# Fitting a nanobody to a YciI family protein

The target, a YciI family protein from *Leucobacter aridicollis*, offers a chemically mixed site. Its helices carry arginines and a glutamate beside small nonpolar patches, while neighbouring loops expose backbone. A binder has to cover the nonpolar surface without stranding charges or hydrogen-bonding groups.

Target sequence: MDQPAQKSNLMHILRLEYTGAESEAEPHITGHVDYLERNHARGVFLISGQTVPTEHGGVIIATGVSRREIEAISQTDPFVVAGVGRYTVTTFECGRVSSAVAL

Starting nanobody: QVQLQESGGGLVQPGGSLRLSCAASGSTISTYLLGWYRQDPGKGRELVALINTEGDTTYAGSVKGRFTISRDNAKNTVYLEMSSLKPEDTAVYYCNAFRVDDDGTEYDFWGQGTQVTVSS

Backbone model:
């Protein structure tokens, strides 16, 4: 089974880190969850979750938008707006996908 | 301010085809992420297809290979070509235009929906 040429879909890894103690994000959790749910419903966020252990933050796998667009979306996170979280974004061309994953 | 109006829905037999259109007014859609979503009564909307500002497309697994989203920025319109329609595709189909500005402002506009019914 040959992979097609690596010209198509960009994907993004959004690595969320707390800027201070995890507990400082507590007042913003409801807004943060709403932000995640909206972007999952939009189809832009495919996978998201907390690190293990949770104090190291979170990870989001995103698609369907450009690097510039995903950076703008990440800045709407209430954690970012409140200054309790920040993102590092890695963009890659999706090359291989297991048949166990629906993309 | 963007206003979206869907059209092209209707009744079709299984295996049939339809083309949905979503005409935008009030502002150009060239800078928007555009999408089609669908909804059964009493349930949430689910993604069908997205097309970004660069023309890259994303599809729900249930429609991949059967549906095609496209955009015509000159006509300020987004389309959904649907083929090999199944009863499971029956839903109200909604058009969406979404953008986040440099200042963090979200713009999220929805059409009123168009009914697609696939019946045996």
């Amino acid at each position: 089974m040959d992979q097609p040429a690596q010209k198509s879909n960009l994907m993004h890894i959004l690595r969320l880190e707390y800027t201070g103690a995890e507990s400082e994000a507590e007042p913003h959790i409801t807004g943060h969850v709403d932000y995640l749910e909206r972007n999952h419903a939009r189809g832009v966020f495919l996978i998201s979750g907390q690190t293990v252990p949770t104090e190291h933050g979170g990870v989001i796998i995103a698609t369907g938008v450009s690097r510039r667009e995903i950076e703008a979306i990440s800045q709407t996170d209430p954690f970012v707006v409140a200054g309790v979280g920040r993102y590092t974004v890695t963009t890659f061309e999706c090359g291989r996908v297991s048949s166990a994953v629906a993309l | 301010q963007v206003q979206l109006q869907e059209s092209g829905g209707g009744l079709v037999q299984p295996g049939g085809s339809l083309r949905l259109s979503c005409a935008a007014s009030g502002s150009t859609i060239s800078t928007y992420l555009l999408g089609w979503y669908r909804q059964d009564p009493g349930k949430g909307r689910e993604l069908v297809a997205l097309i970004n500002t660069e023309g890259d497309t994303t599809y729900a697994g249930s429609v991949k290979g059967r549906f095609t989203i496209s955009r015509d920025n000159a006509k300020n319109t987004v389309y959904l070509e649907m083929s090999s329609l199944k009863p499971e595709d029956t839903a109200v189909y909604y058009c969406n235009a979404f953008r986040v500005d440099d200042d963090g402002t979200e713009y999220d506009f929805w059409g009123q929906g168009t009914q697609v019914t696939v019946s045996s």

All structures and outcomes here are computed predictions, untested by experiment. Numbering is sequential along each chain rather than by an antibody scheme. Each trial mutates the working design, the best nanobody so far, and is compared with it.

## Trial 1: V100→M

Binder V100, in CDR3, rests against target helix residues A72, I73 and T76. The V100→M variant is predicted to bind worse. Methionine reaches the same residues, but binder T53 loses its hydrogen bond to target E69, and binder E106 trades target T76 for a salt bridge with R42. The longer chain may disturb a close fit.

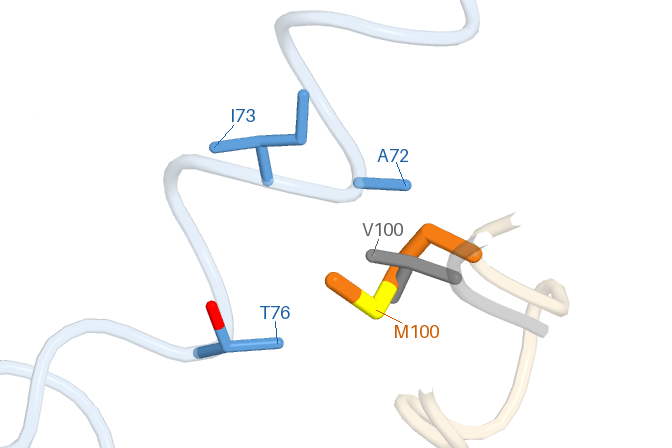
V100→M beside target A72, I73 and T76, with the old side chain gray, the new one orange and target residues blue. Dashes in these pictures mark polar contacts in a single prediction; the text goes by what most predictions agree on, which may be fewer bonds.

## Trial 2: D56→N

Binder D56, in CDR2, has no steady contact with the target. Modelling places D56→N above the working design, and the mutation is carried forward. Asparagine only grazes target Q6, K7, S8 and G64, but binder N52 and the T53 backbone gain hydrogen bonds to target E69. Removing a negative charge may help CDR2 approach that glutamate.

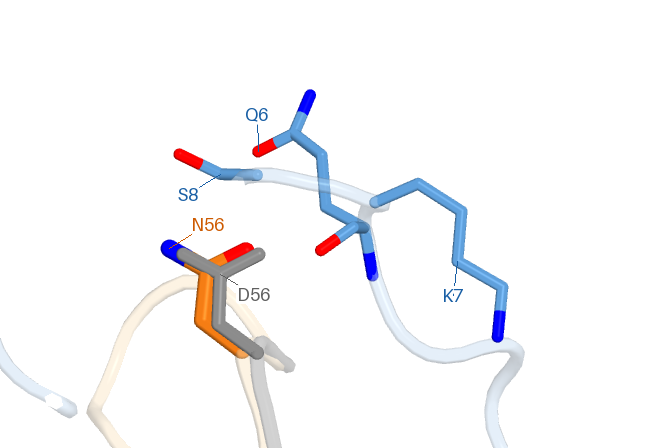
D56→N with target Q6, K7 and S8.

## Trial 3: T58→Y

Binder T58, in CDR2, brushes target T63 and G64. The T58→Y form is predicted to grip far less tightly. Tyrosine lies against both residues and binder L47 meets target G43, but the nanobody shifts and N52 loses its hydrogen bond to target E69. The ring probably fits only by displacing the binder.

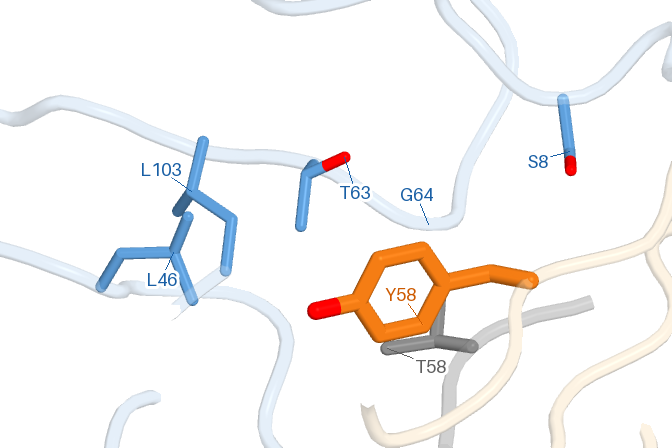
T58→Y with target S8, L46, T63, G64 and L103.

## Trial 4: G55→Q

Binder G55, in CDR2, makes a backbone-to-backbone hydrogen bond with target Q6. Once G55→Q is introduced, the modelled interaction stays about the same, and glycine is retained. Glutamine finds no lasting contact, so that bond seems dispensable.

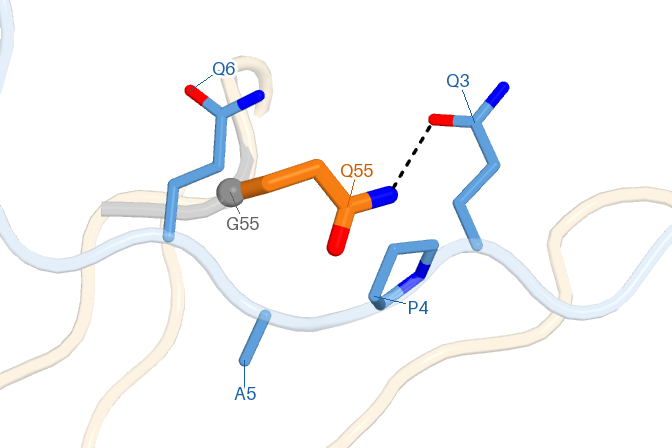
G55→Q with target Q3, P4, A5 and Q6.

## Trial 5: N56→Y

Binder N56 skims target Q6, K7, S8 and G64. Bottom line on N56→Y: predicted binding is essentially unaffected, and asparagine stays. Tyrosine settles against target K7 and L10 without benefit. The two neutral residues fare alike, suggesting that losing aspartate's charge matters more than adding contact.

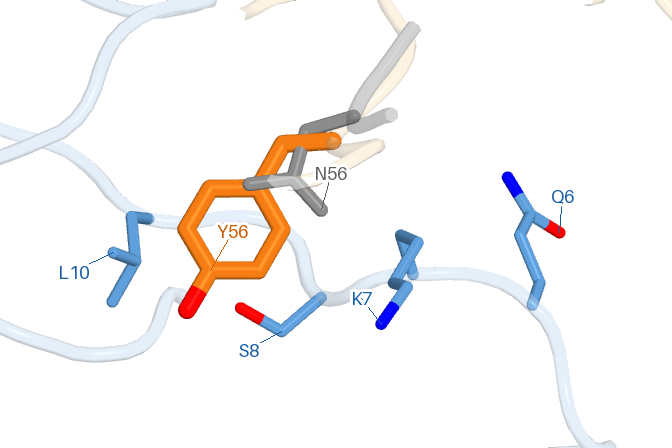
N56→Y with target Q6, K7, S8 and L10.

## Trial 6: F98→Y

Binder F98, in CDR3, sits against target R42 and I73. When F98→Y is introduced, predicted binding declines. The ring keeps both partners, but binder N52 loses its hold on target E69. The added hydroxyl may be awkward to accommodate, though the contacts do not show how the effect reaches CDR2.

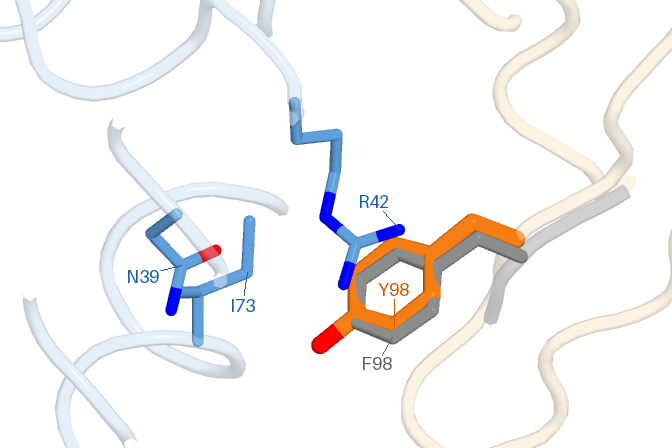
F98→Y with target N39, R42 and I73.

## Trial 7: E106→I

Binder E106, in CDR3, forms a salt bridge with target R38, and both touches and hydrogen-bonds to target T76. The E106→I variant is expected to bind about as well, and is not adopted. Isoleucine keeps only the packing on T76. Nonpolar contact there may offset the lost polar bonds.

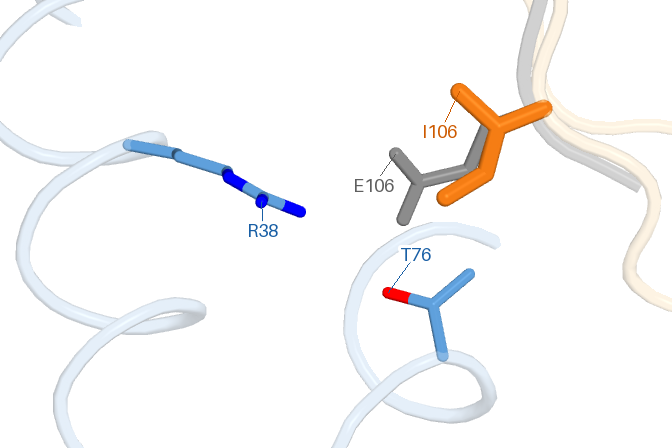
E106→I with target R38 and T76.

## Trial 8: N52→S

Binder N52, in CDR2, lies against target V65 and E69 and hydrogen-bonds to the latter. Modelling places N52→S below the working design. Serine keeps only V65, apparently being too short to reach the glutamate. New contacts from binder T53, E54 and T58 to target E69, S66 and G64, respectively, do not compensate.

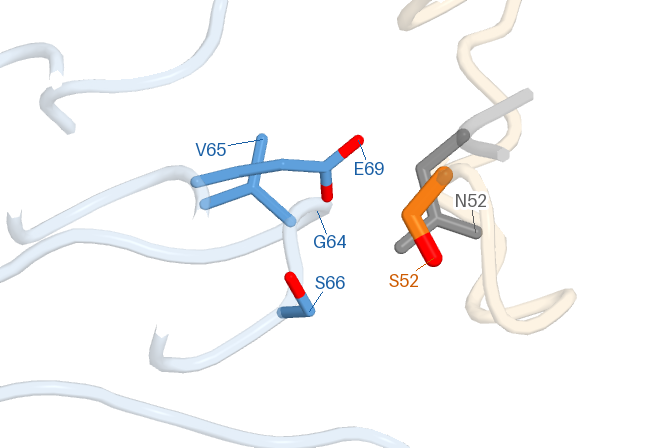
N52→S with target G64, V65, S66 and E69.

## Trial 9: L50→I

Binder L50, in CDR2, makes glancing contact with target R42, G43 and V44. The L50→I form is predicted to grip less tightly. Isoleucine remains loosely engaged, now also skimming target G64, while binder N52 and the T53 backbone lose their bonds to target E69. Branching nearer the backbone may change how CDR2 sits.

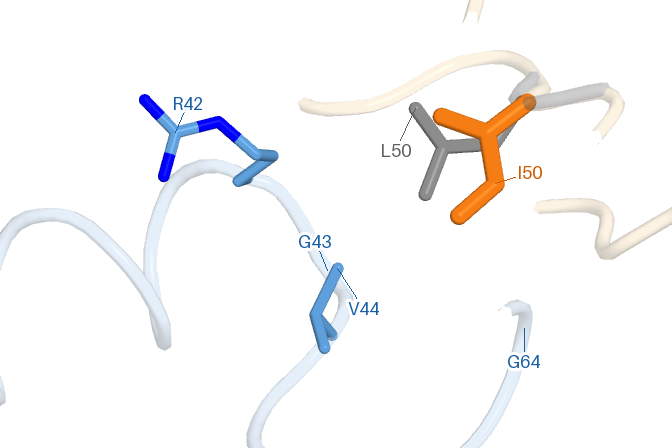
L50→I with target R42, G43, V44 and G64.

## Trial 10: V100→T

Binder V100 still covers target A72, I73 and T76. Once V100→T is introduced, the modelled interaction weakens greatly. Threonine loses T76, and the bonds from binder N52 and the T53 backbone to target E69 disappear. Threonine has nearly valine's shape, so its hydroxyl is the likely cost. Taken with methionine, this suggests a patch that prefers something both compact and nonpolar.

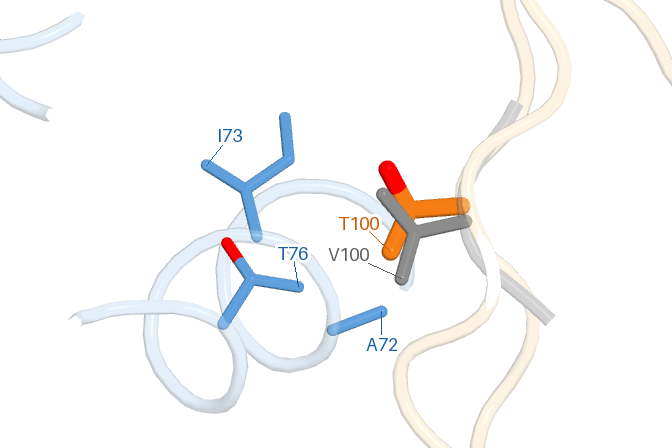
V100→T with target A72, I73 and T76.

## Trial 11: N52→R

Binder N52 touches target V65 and donates a hydrogen bond to target E69. Bottom line on N52→R: much poorer predicted binding. No reliable bound arrangement emerges, so there are no contacts to interpret. Arginine could in principle pair with glutamate, but may be too long here, just as serine seems too short.

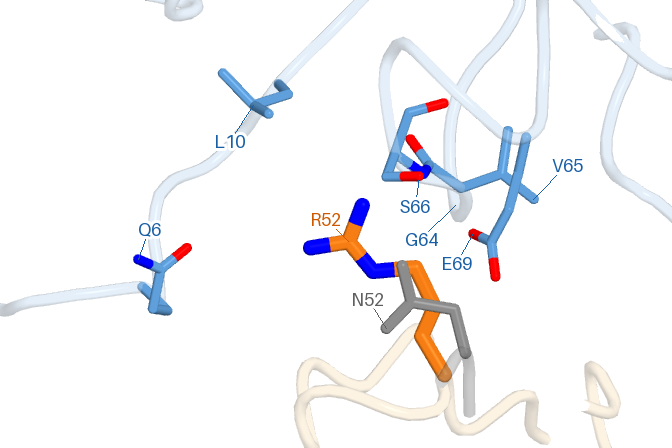
N52→R with target Q6, L10, G64, V65, S66 and E69.

## Trial 12: L33→V

Binder L33, in CDR1, rests on target V65. When L33→V is introduced, predicted binding holds roughly steady, and leucine stays. Valine touches target V65 and E69, while binder L47, L50 and T53 gain packing on target G43, G64 and E69, respectively. Binder N52 loses target E69, and binder F98 loses target I73. The gains and losses appear to cancel.

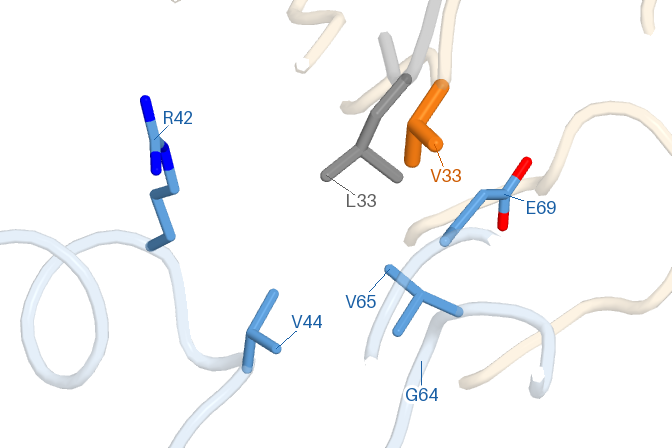
L33→V with target R42, V44, G64, V65 and E69.

## Trial 13: E106→F

Binder E106 spans target R38 and T76. The E106→F variant is predicted to bind far worse. The ring leans on R38, with no salt bridge and no contact with T76. Isoleucine gave up the charge without penalty, so the likelier problem is the ring's bulk or its failure to keep T76 in exchange.

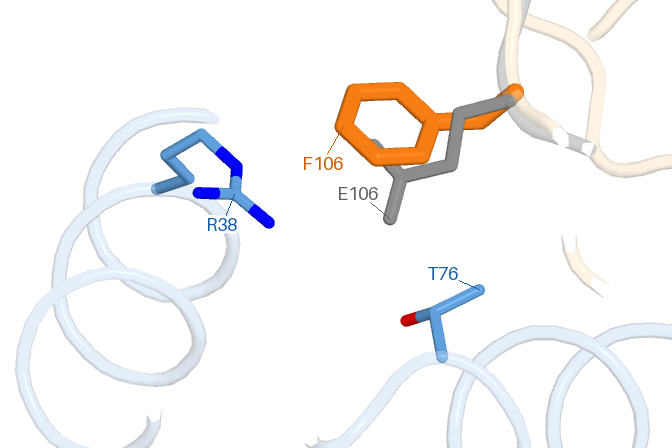
E106→F with target R38 and T76.

## Trial 14: L50→V

Binder L50 lightly meets target R42, G43 and V44. Modelling places L50→V far below the working design. Valine only grazes R42, which binder L47 now contacts, and binder N52 and the T53 backbone again lose their bonds to target E69. The shorter chain probably leaves this space underfilled.

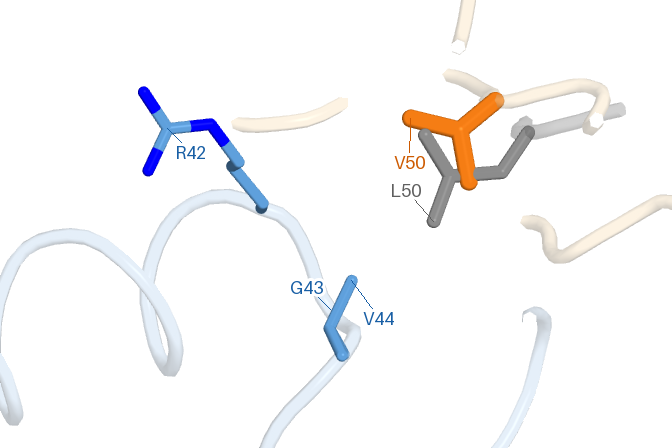
L50→V with target R42, G43 and V44.

## Trial 15: L50→N

Binder L50 offers a nonpolar surface at the edge of target R42, G43 and V44. The L50→N form is predicted to grip less tightly. Asparagine hydrogen-bonds to the R42 backbone, but the nanobody moves and framework residue Y37 loses its own bond there. Binder N52 leaves target E69 for the G64 backbone. The new amide seems to compete with an existing bond.

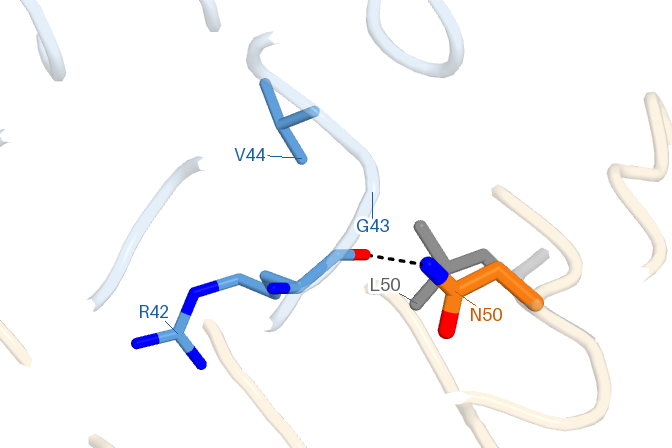
L50→N with target R42, G43 and V44.

## Trial 16: L33→I

Binder L33 has target V65 as its partner. Once L33→I is introduced, the modelled interaction strengthens, and the mutation joins the working design. The nanobody repositions, with isoleucine against target E69. Binder E106 exchanges target T76 for a salt bridge with R42, and binder F98 loses target I73. Valine also reached E69, but isoleucine does so while preserving N52's bond, which may explain the difference.

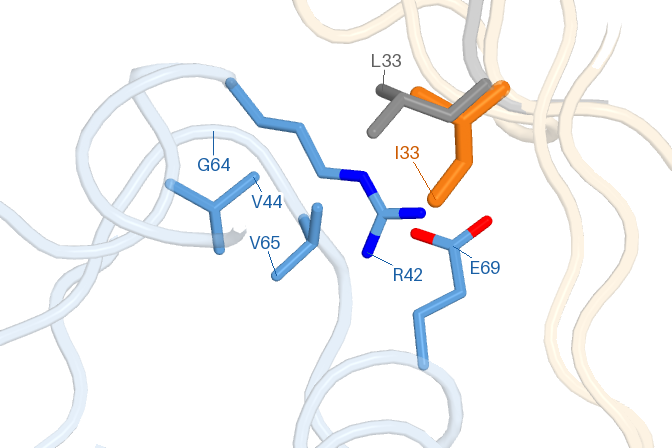
L33→I with target R42, V44, G64, V65 and E69.

## Trial 17: L50→F

Binder L50 now brushes target R42, V44 and G64. Bottom line on L50→F: improved predicted binding, and the mutation is kept. The ring packs against target G43, V44 and G64, and binder F98 regains target I73. Glycines expose backbone that a flat ring can cover, plausibly filling space that the smaller residues leave open. Phenylalanine is tested only with I33 present, so it may depend on that change.

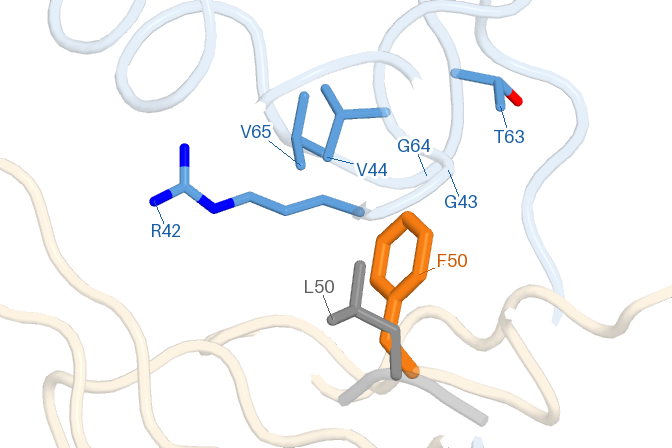
L50→F with target R42, G43, V44, T63, G64 and V65.

## The resulting design

The best design overall carries L33→I + L50→F + D56→N. It is predicted to bind far better than the starting nanobody, with a confidently modelled interface.

Final sequence: QVQLQESGGGLVQPGGSLRLSCAASGSTISTYILGWYRQDPGKGRELVAFINTEGNTTYAGSVKGRFTISRDNAKNTVYLEMSSLKPEDTAVYYCNAFRVDDDGTEYDFWGQGTQVTVSS

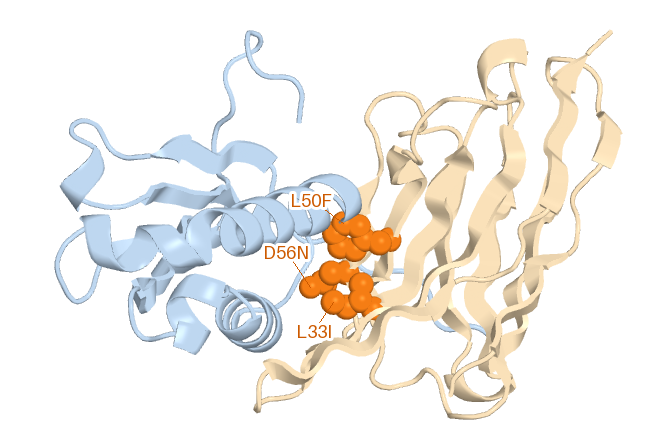
The final complex, with the target pale blue, the binder pale orange and side chains that differ from the start as orange spheres.

## What this target wants

The predictions favor surrounding target E69 with neutral hydrogen-bond donors, binder N52 and T53, with isoleucine at binder position 33 alongside. Many weaker variants lose the N52 bond, although L33→V shows that its loss can be offset. Nearby, binder position 56 does better uncharged.

Nonpolar contact is favored where the shape matches: binder F50 over target G43, V44 and G64, binder F98 against target R42 and I73, and compact binder V100 on target A72, I73 and T76.

Acidic CDR3 residues meet the target's arginines, with D102 pairing with R68, D108 with R42, and E106 with R38 and R42. Of these, only E106 is varied, and its charge appears replaceable. Binder Y37, T57 and K64, also left unchanged throughout, hydrogen-bond to the target backbone at R42, Q6 and L103, respectively.

On the binder, the predictions disfavor added hydroxyls at 98 and 100, a long chain at 100, the aromatic rings tried at 58 and 106, serine or arginine at 52, and small, polar or β-branched residues at 50. A new contact is worth judging by what it does to the rest of the interface.